Student: Which surface of the target does the binder cover? The target is the PTS transporter subunit EIIA from a Gemmatimonadota bacterium, possibly just one domain of it: MKKITIEEYLPIERISLGFAATDAAAVLAELASLLGGQDSSVREAGRDDLVARENGSTTGGGGGIAFPHARVGSLPGLRLAFLRTAAPVDFAALDGRGVDLFVALAAPAQDRVVHLAALSRLSYVFRSASLRDQLRAAPDPEAVRGLVSRVSSEASRSKSAD

The starting design is a 76-residue minibinder: SDEILEELLELIEKAKESNPEFKEELEIIYEFVKEILSDKENRLFYKVLLKDILPYFANNFGFKDEARELFRRFSR

Tutor: Its second and third helices cover the target's helical stretch from Arg112 to Arg127, a glycine-rich loop around Gly61, and nearby Arg53, Phe67 and His69. Every structure and outcome here is a computed prediction, with nothing measured in an assay. Each step mutates the parent sequence, meaning the best binder so far.

Student: What is the net effect on binding of Glu35Gln + Val48Ile + Leu49Val?

Tutor: No net effect is predicted, so the parent sequence stays. In helix 2, Gln35 trades a salt bridge to target Lys159 for a hydrogen bond. In helix 3, Ile48 keeps valine's partners, while the shorter Val49 retains target Leu119 but loses Phe67 and Ser123.

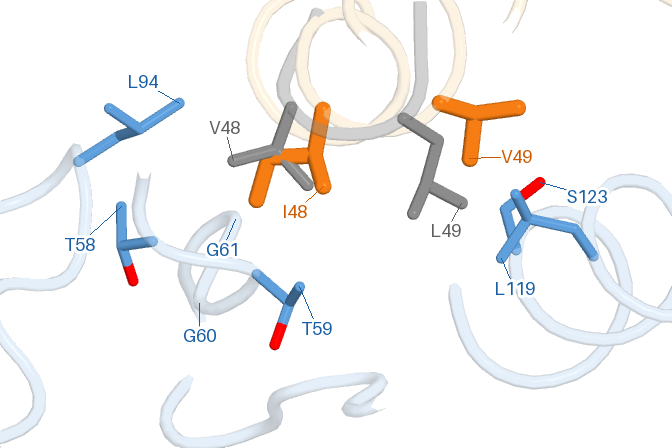
Val48Ile and Leu49Val near target Thr59, Gly61 and Leu119, with old side chains gray, new ones orange and target residues blue. Each close-up shows one of several predicted models, with close polar atoms joined by dashes; a bond that most other predictions lack is treated as absent in the text.

Student: How would you describe the impact of Glu25Ile + Asp52Trp + Tyr56Gln?

Tutor: Strongly negative, by prediction, and the variant has no reliable placement. In the parent sequence, Glu25 pairs with target Arg112, Tyr56 leans on Arg112 and Leu116, and Asp52 forms a salt bridge with Arg53 and a hydrogen bond with His69. Removing both acids plausibly leaves those arginines without charge partners.

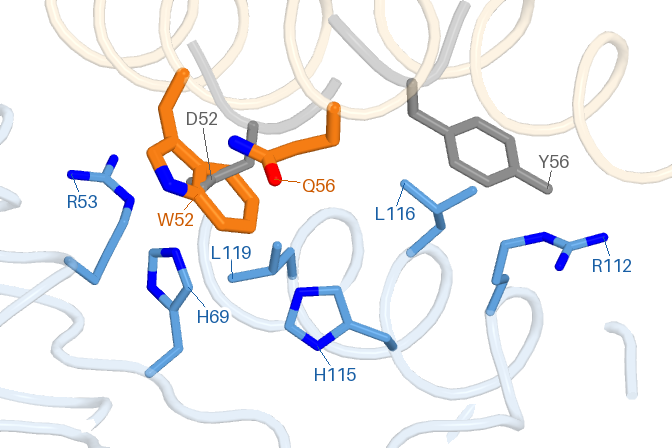
Asp52Trp and Tyr56Gln, overlaid on the earlier pose, near target Arg53, His69 and Arg112.

Student: Is binding impaired by Phe32Gly + Asp39Tyr + Asn42Asp?

Tutor: No, it's predicted to be preserved, and the parent sequence stands. Gly32 gives up the ring that lay against target Ser120 and Ser123, and Asp42 only grazes Arg127. Tyr39 loses aspartate's salt bridge to Arg127 but rests against it and Tyr124, and hydrogen bonds to Ser123, which may compensate.

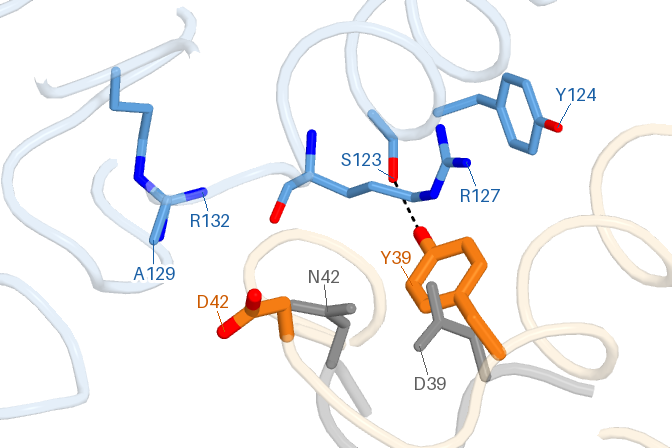
Asp39Tyr and Asn42Asp beside target Ser123, Tyr124 and Arg127.

Student: What does Glu25Asn + Phe45Ile + Asp52Glu do to binding overall?

Tutor: It gives a predicted net loss. Glu52 still engages target Arg53 and His69, but Asn25 cannot form the salt bridge to Arg112. Phe45 filled a pocket lined by target Ile65, Phe67, Ser123, Phe126 and Arg127. Of these, the smaller Ile45 keeps only Phe67, and meets the glycine loop instead. Either loss could be responsible.

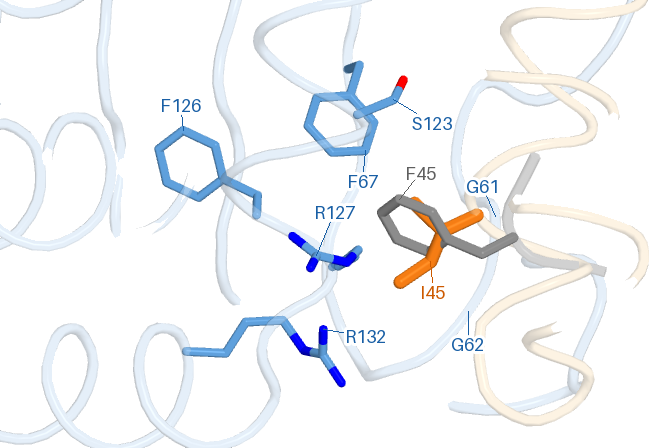
Phe45Ile among target Gly61, Gly62, Phe67 and Phe126.

Student: How would you describe the impact of Glu24Ser + Asp52Leu + Ile53Leu?

Tutor: Very negative, most likely, with no dependable complex predicted. Binder Glu24 had hydrogen bonded to the backbone of target Met1, and binder Ile53 hardly reached Leu116. I suspect Leu52 most, since a hydrocarbon can replace neither of aspartate's polar links to target Arg53 and His69.

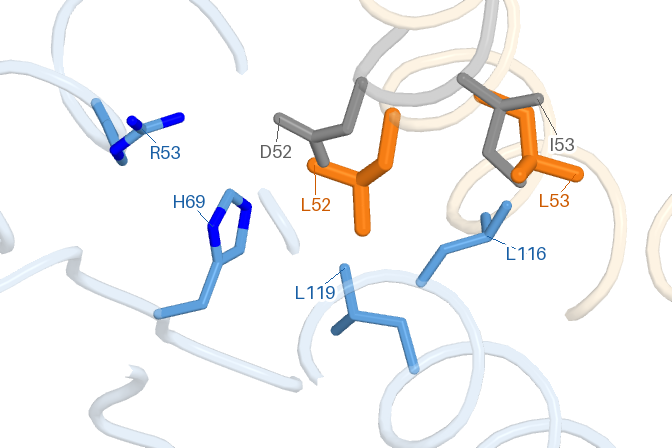
Asp52Leu and Ile53Leu near target Arg53, His69 and Leu116.

Student: Is binding impaired by Asn42Leu + Val48Ile + Lys51His + Pro55Asp?

Tutor: Not at all; it's predicted to be enhanced, and this becomes the parent sequence. Leu42 lies against target Ser123 and Tyr124, whereas asparagine met Arg127, which now gains a salt bridge from binder Glu41. Lys51 only brushed target Ser57, but His51 hydrogen bonds to it and nestles against Arg53 and Gly56. Ile48 stays on the glycine loop. Asp55 has no lasting contact, though removing proline may steady helix 3. No single mutation can take the credit.

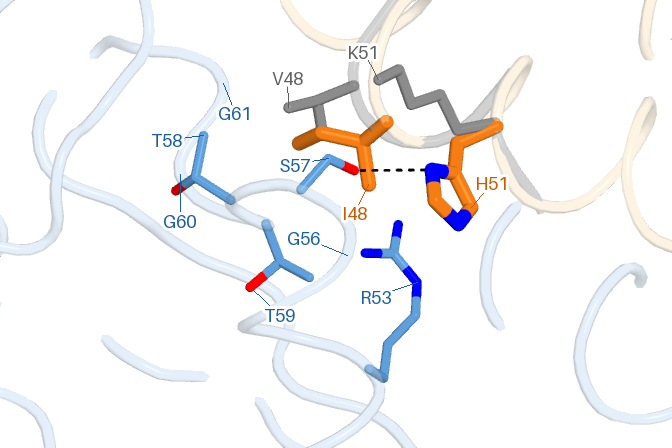
Val48Ile and Lys51His beside target Arg53, Gly56, Ser57 and Thr59.

Student: What is the net effect of Glu35Phe + Glu41Asp + Leu42Tyr?

Tutor: A net loss in predicted binding. Phe35 settles against target Tyr124, which glutamate only skims in this parent sequence, and Tyr42 adds hydrogen bonds to Ser120. However, the shorter Asp41 loses the salt bridge to Arg127. That loss, or crowding by the new rings, may outweigh the gains.

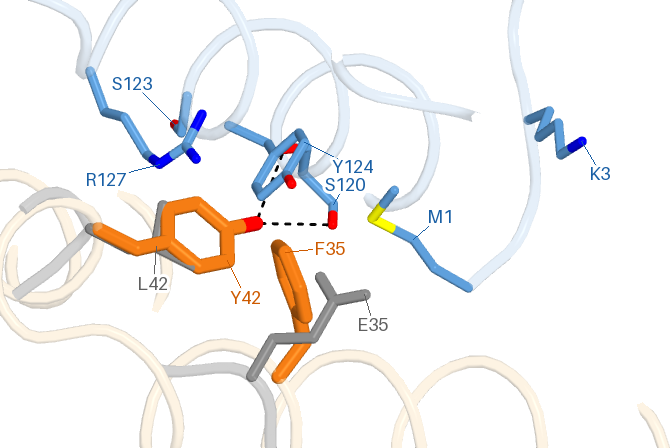
Leu42Tyr and Glu35Phe near target Ser120, Ser123 and Tyr124.

Student: How would you describe the impact of Glu41Ser + Phe45Trp + Tyr56Asn?

Tutor: Negative, according to the prediction. Ser41 lets go of target Arg127, and binder Asp39 loses its salt bridge there too. Trp45 keeps target Ile65 and Phe67 but leaves Ser123 and Arg127, perhaps fitting the pocket less well. Asn56 hydrogen bonds to the backbone of target Arg112 but loses Val113.

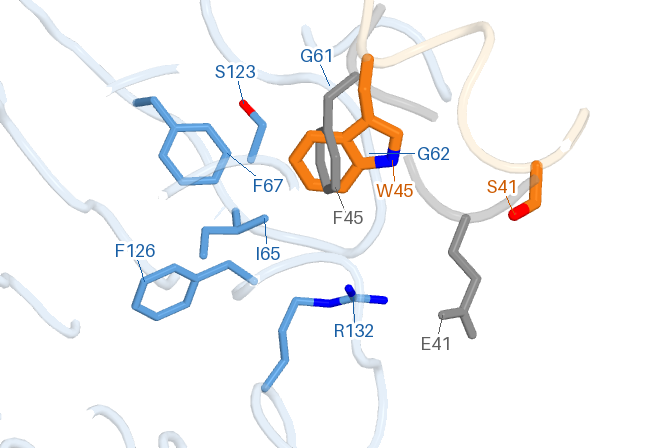
Phe45Trp and Glu41Ser, with target Gly61, Ile65, Phe67 and Ser123.

Student: Is binding impaired by Leu44Asp + Lys47Glu + Asp52Asn?

Tutor: Yes, severely in the prediction, which offers no trustworthy arrangement. Leu44 had touched target Gly62, and Lys47 had touched Leu94. Asn52 has nearly aspartate's shape without its charge, which suggests that pairing with target Arg53 matters, although the new acids at 44 and 47 could also hurt.

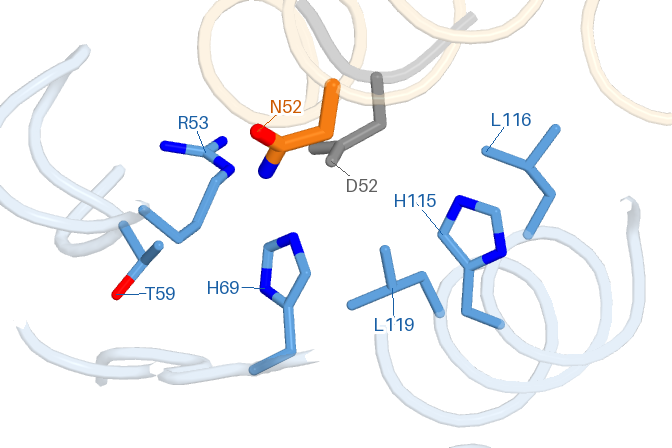
Asp52Asn, overlaid on the earlier pose, near target Arg53 and His69.

Student: What is the net effect of Phe32Ile + Tyr46Ala + Leu49Val?

Tutor: A predicted net gain, so all three are carried forward. Ile32 keeps phenylalanine's contact with target Ser120 and adds Leu116, a good nonpolar match. Ala46 replaces a ring that had no consistent partner, and Val49 makes only glancing contacts where leucine met target Leu119. Binder Glu35 regains its salt bridge to Lys159. Smaller side chains may let the helices seat better.

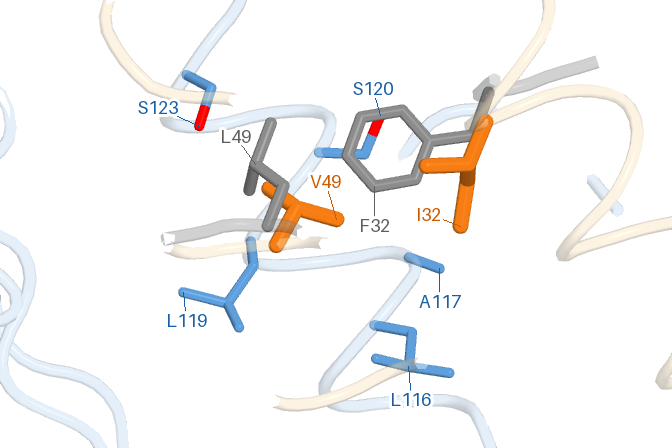
Phe32Ile and Leu49Val facing target Leu116, Leu119 and Ser120.

Student: How would you describe the impact of Ile4Leu + Leu44Gln + Asn59Asp?

Tutor: Positive, most likely, and the predicted gain makes this the parent sequence. Leu44 lay against target Gly61 and Gly62, whereas the amide-bearing Gln44 hydrogen bonds to the backbone of Arg127. That is a plausible cause, though Leu4 and Asp59, which have no regular target contact, could act indirectly.

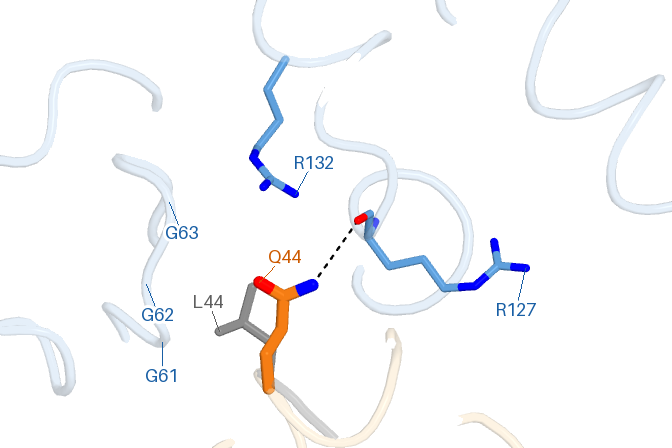
Leu44Gln near target Gly61, Gly62 and Arg127.

Student: Is binding impaired by Glu3Lys + Glu35Gln + Phe63Tyr?

Tutor: No, it's expected to hold about level, so the parent sequence remains. Binder positions 3 and 63 stay clear of the target. Gln35 still rests on target Tyr124 without the salt bridge to Lys159, so that bridge seems dispensable in this combination.

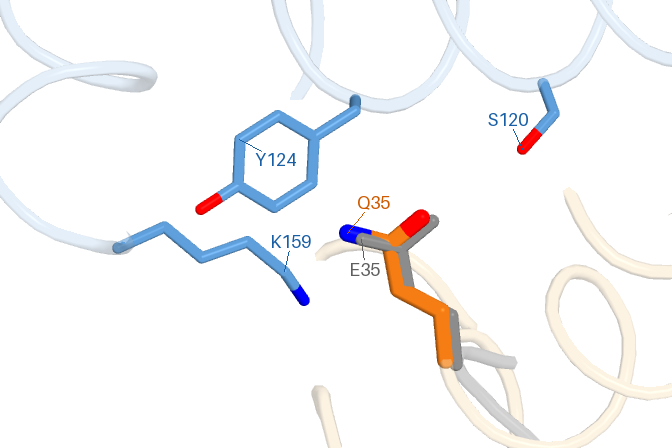
Glu35Gln beside target Tyr124 and Lys159.

Student: What is the net effect of Ser18Asp + Phe22Lys + Glu35Arg + Gln44Met?

Tutor: A net loss is predicted. Arg35 puts positive charge near target Lys3 and Lys159, where repulsion is likely. Lys22 abandons the contact that phenylalanine made with target Arg112, and binder Glu25 loses its salt bridge there. Met44 touches target Gly62 but gives up the hydrogen bond to Arg127. Asp18 is off the interface.

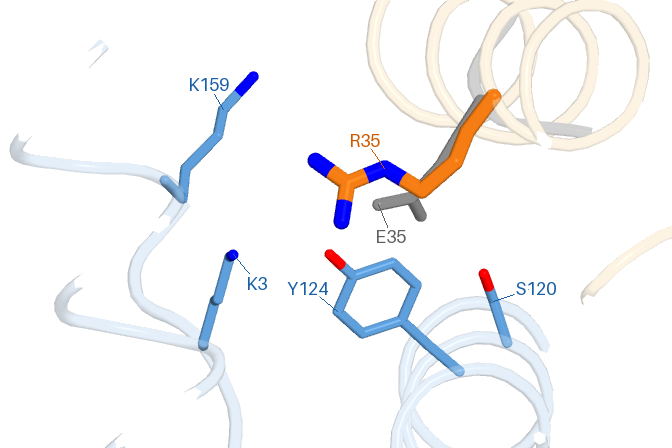
Glu35Arg near target Lys3, Tyr124 and Lys159.

Student: How would you describe the impact of Phe22Leu + Ile28Leu + Gln44His + Ile48Leu?

Tutor: Sharply negative, by prediction. Leu22 scarcely reaches target Arg112, and His44 hydrogen bonds to the backbone of Gly61 instead of Arg127. Leu48 gains target Phe67 but loses Gly61 and Leu119, while Leu28 keeps Met1 and adds Val113. These modest shifts don't fully explain so large a drop.

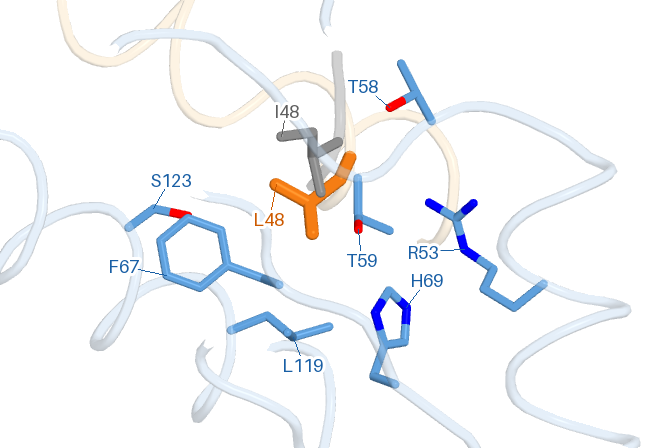
Ile48Leu among target Thr59, Phe67 and Leu119.

Student: Is binding impaired by Ser1Pro + Lys23Glu + Glu35Gln?

Tutor: Yes, in the prediction. Binder positions 1 and 23 have no stable target contact, and Gln35 again loses the salt bridge to target Lys159. Since that mutation was tolerated in other combinations, the contacts alone don't account for this result.

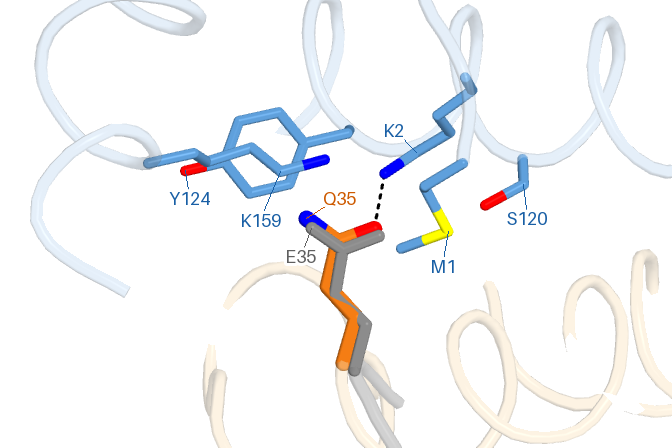
Glu35Gln with target Ser120, Tyr124 and Lys159.

Student: What is the net effect of Glu35Gln + Asn60Glu + Arg76Gln?

Tutor: A net loss in computed binding. Gln35 keeps target Tyr124 without Lys159, Glu60 only skims Arg112, as asparagine did, and Gln76 is off the interface. Target Arg112 switches its salt bridge from binder Glu25 to Asp59, and binder Tyr56 loses Val113. That rearrangement may be the cost.

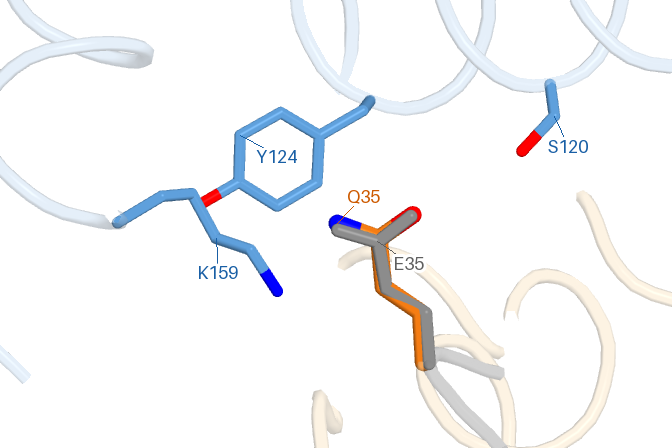
Glu35Gln near target Tyr124 and Lys159.

Student: How would you describe the impact of Ile28Val + Lys47Leu + Ile48Thr?

Tutor: Negative, the prediction says. Val28 shifts from target Met1 to Val113, and Leu47 keeps lysine's contact with Leu94. The smaller, polar Thr48 retains its backbone hydrogen bond to target Arg53 but loses Gly61 and Leu119, probably leaving that space underfilled. Binder Gln44 also loses its hydrogen bond to Arg127.

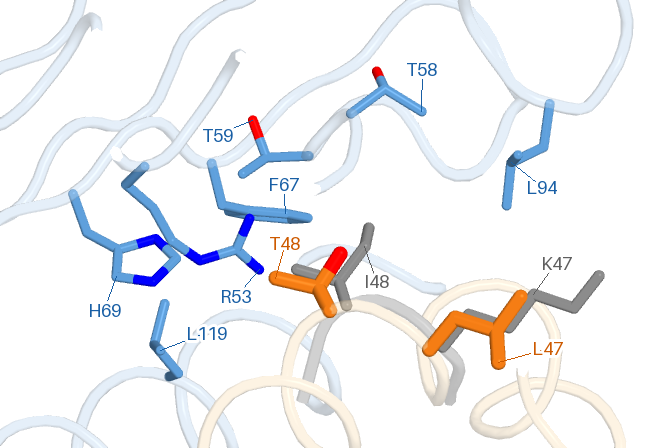
Ile48Thr and Lys47Leu near target Thr59, Leu94 and Leu119.

Student: Is binding impaired by Phe22Lys + Leu42Tyr + Gln44Ala?

Tutor: Yes, and the predicted loss is large. Lys22 leaves target Arg112, as might be expected of a like charge, and binder Glu25 loses its salt bridge there. Ala44 gives up the hydrogen bond to the backbone of target Arg127. Tyr42 again adds hydrogen bonds to Ser120, apparently without compensating.

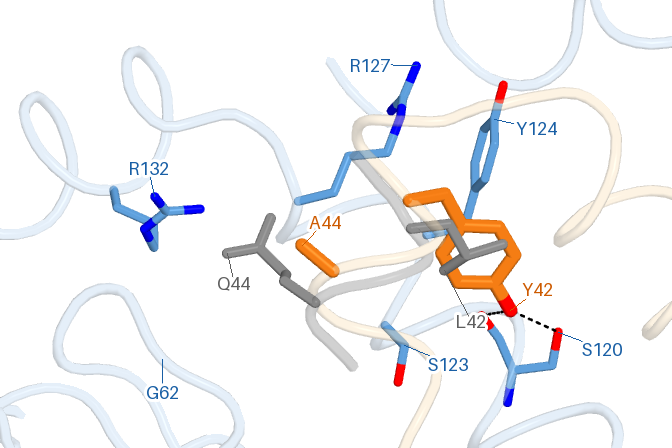
Leu42Tyr and Gln44Ala near target Ser120, Tyr124 and Arg127.

Student: Which design comes out best overall?

Tutor: The one carrying Ile4Leu + Phe32Ile + Asn42Leu + Leu44Gln + Tyr46Ala + Val48Ile + Leu49Val + Lys51His + Pro55Asp + Asn59Asp. It is predicted to bind far better than the starting design, with a confidently modelled interface: SDELLEELLELIEKAKESNPEFKEELEIIYEIVKEILSDKELRQFAKIVLHDILDYFADNFGFKDEARELFRRFSR

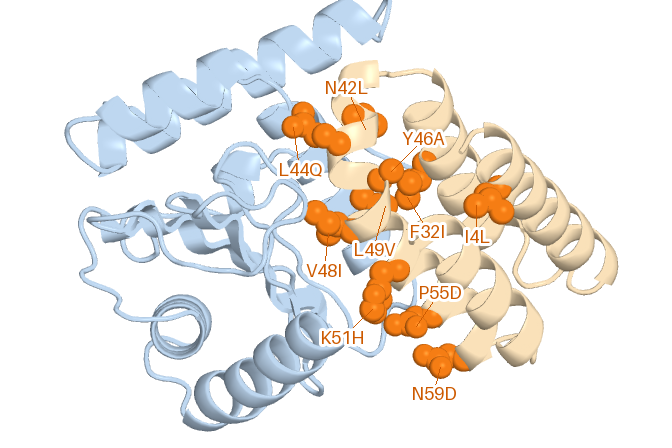
The final complex, with the target pale blue, the binder pale orange and side chains that differ from the start as orange spheres.

Student: So what does this target want from a binder?

Tutor: The predictions favor a snug nonpolar center ringed by partners for the target's positive charges, though mutations came in groups, so individual roles are inferred. In the center, binder Phe45 fills the pocket by target Ile65 and Phe67, and Ile48 spans the glycine loop and Leu119. Aliphatic Ile32, Leu42 and Val49 cover the target helix from Leu116 to Tyr124.

The clearest preference is for binder Asp52, facing target Arg53 and His69. Around the rim, the predictions favor binder Glu25 and aromatic Phe22 and Tyr56 at target Arg112, acidic Asp39 and Glu41 at Arg127, Gln44 at that arginine's backbone, and His51 at Ser57. Binder Glu35 suits target Lys159, though glutamine is sometimes tolerated.

They disfavor losing the charge at binder position 52, placing positive residues at 22 or 35, resizing Phe45, and replacing Ile48 with leucine or threonine. Tyrosine at 42 also appears only in variants predicted to bind worse, so extra hydrogen bonds are no guarantee of a better design.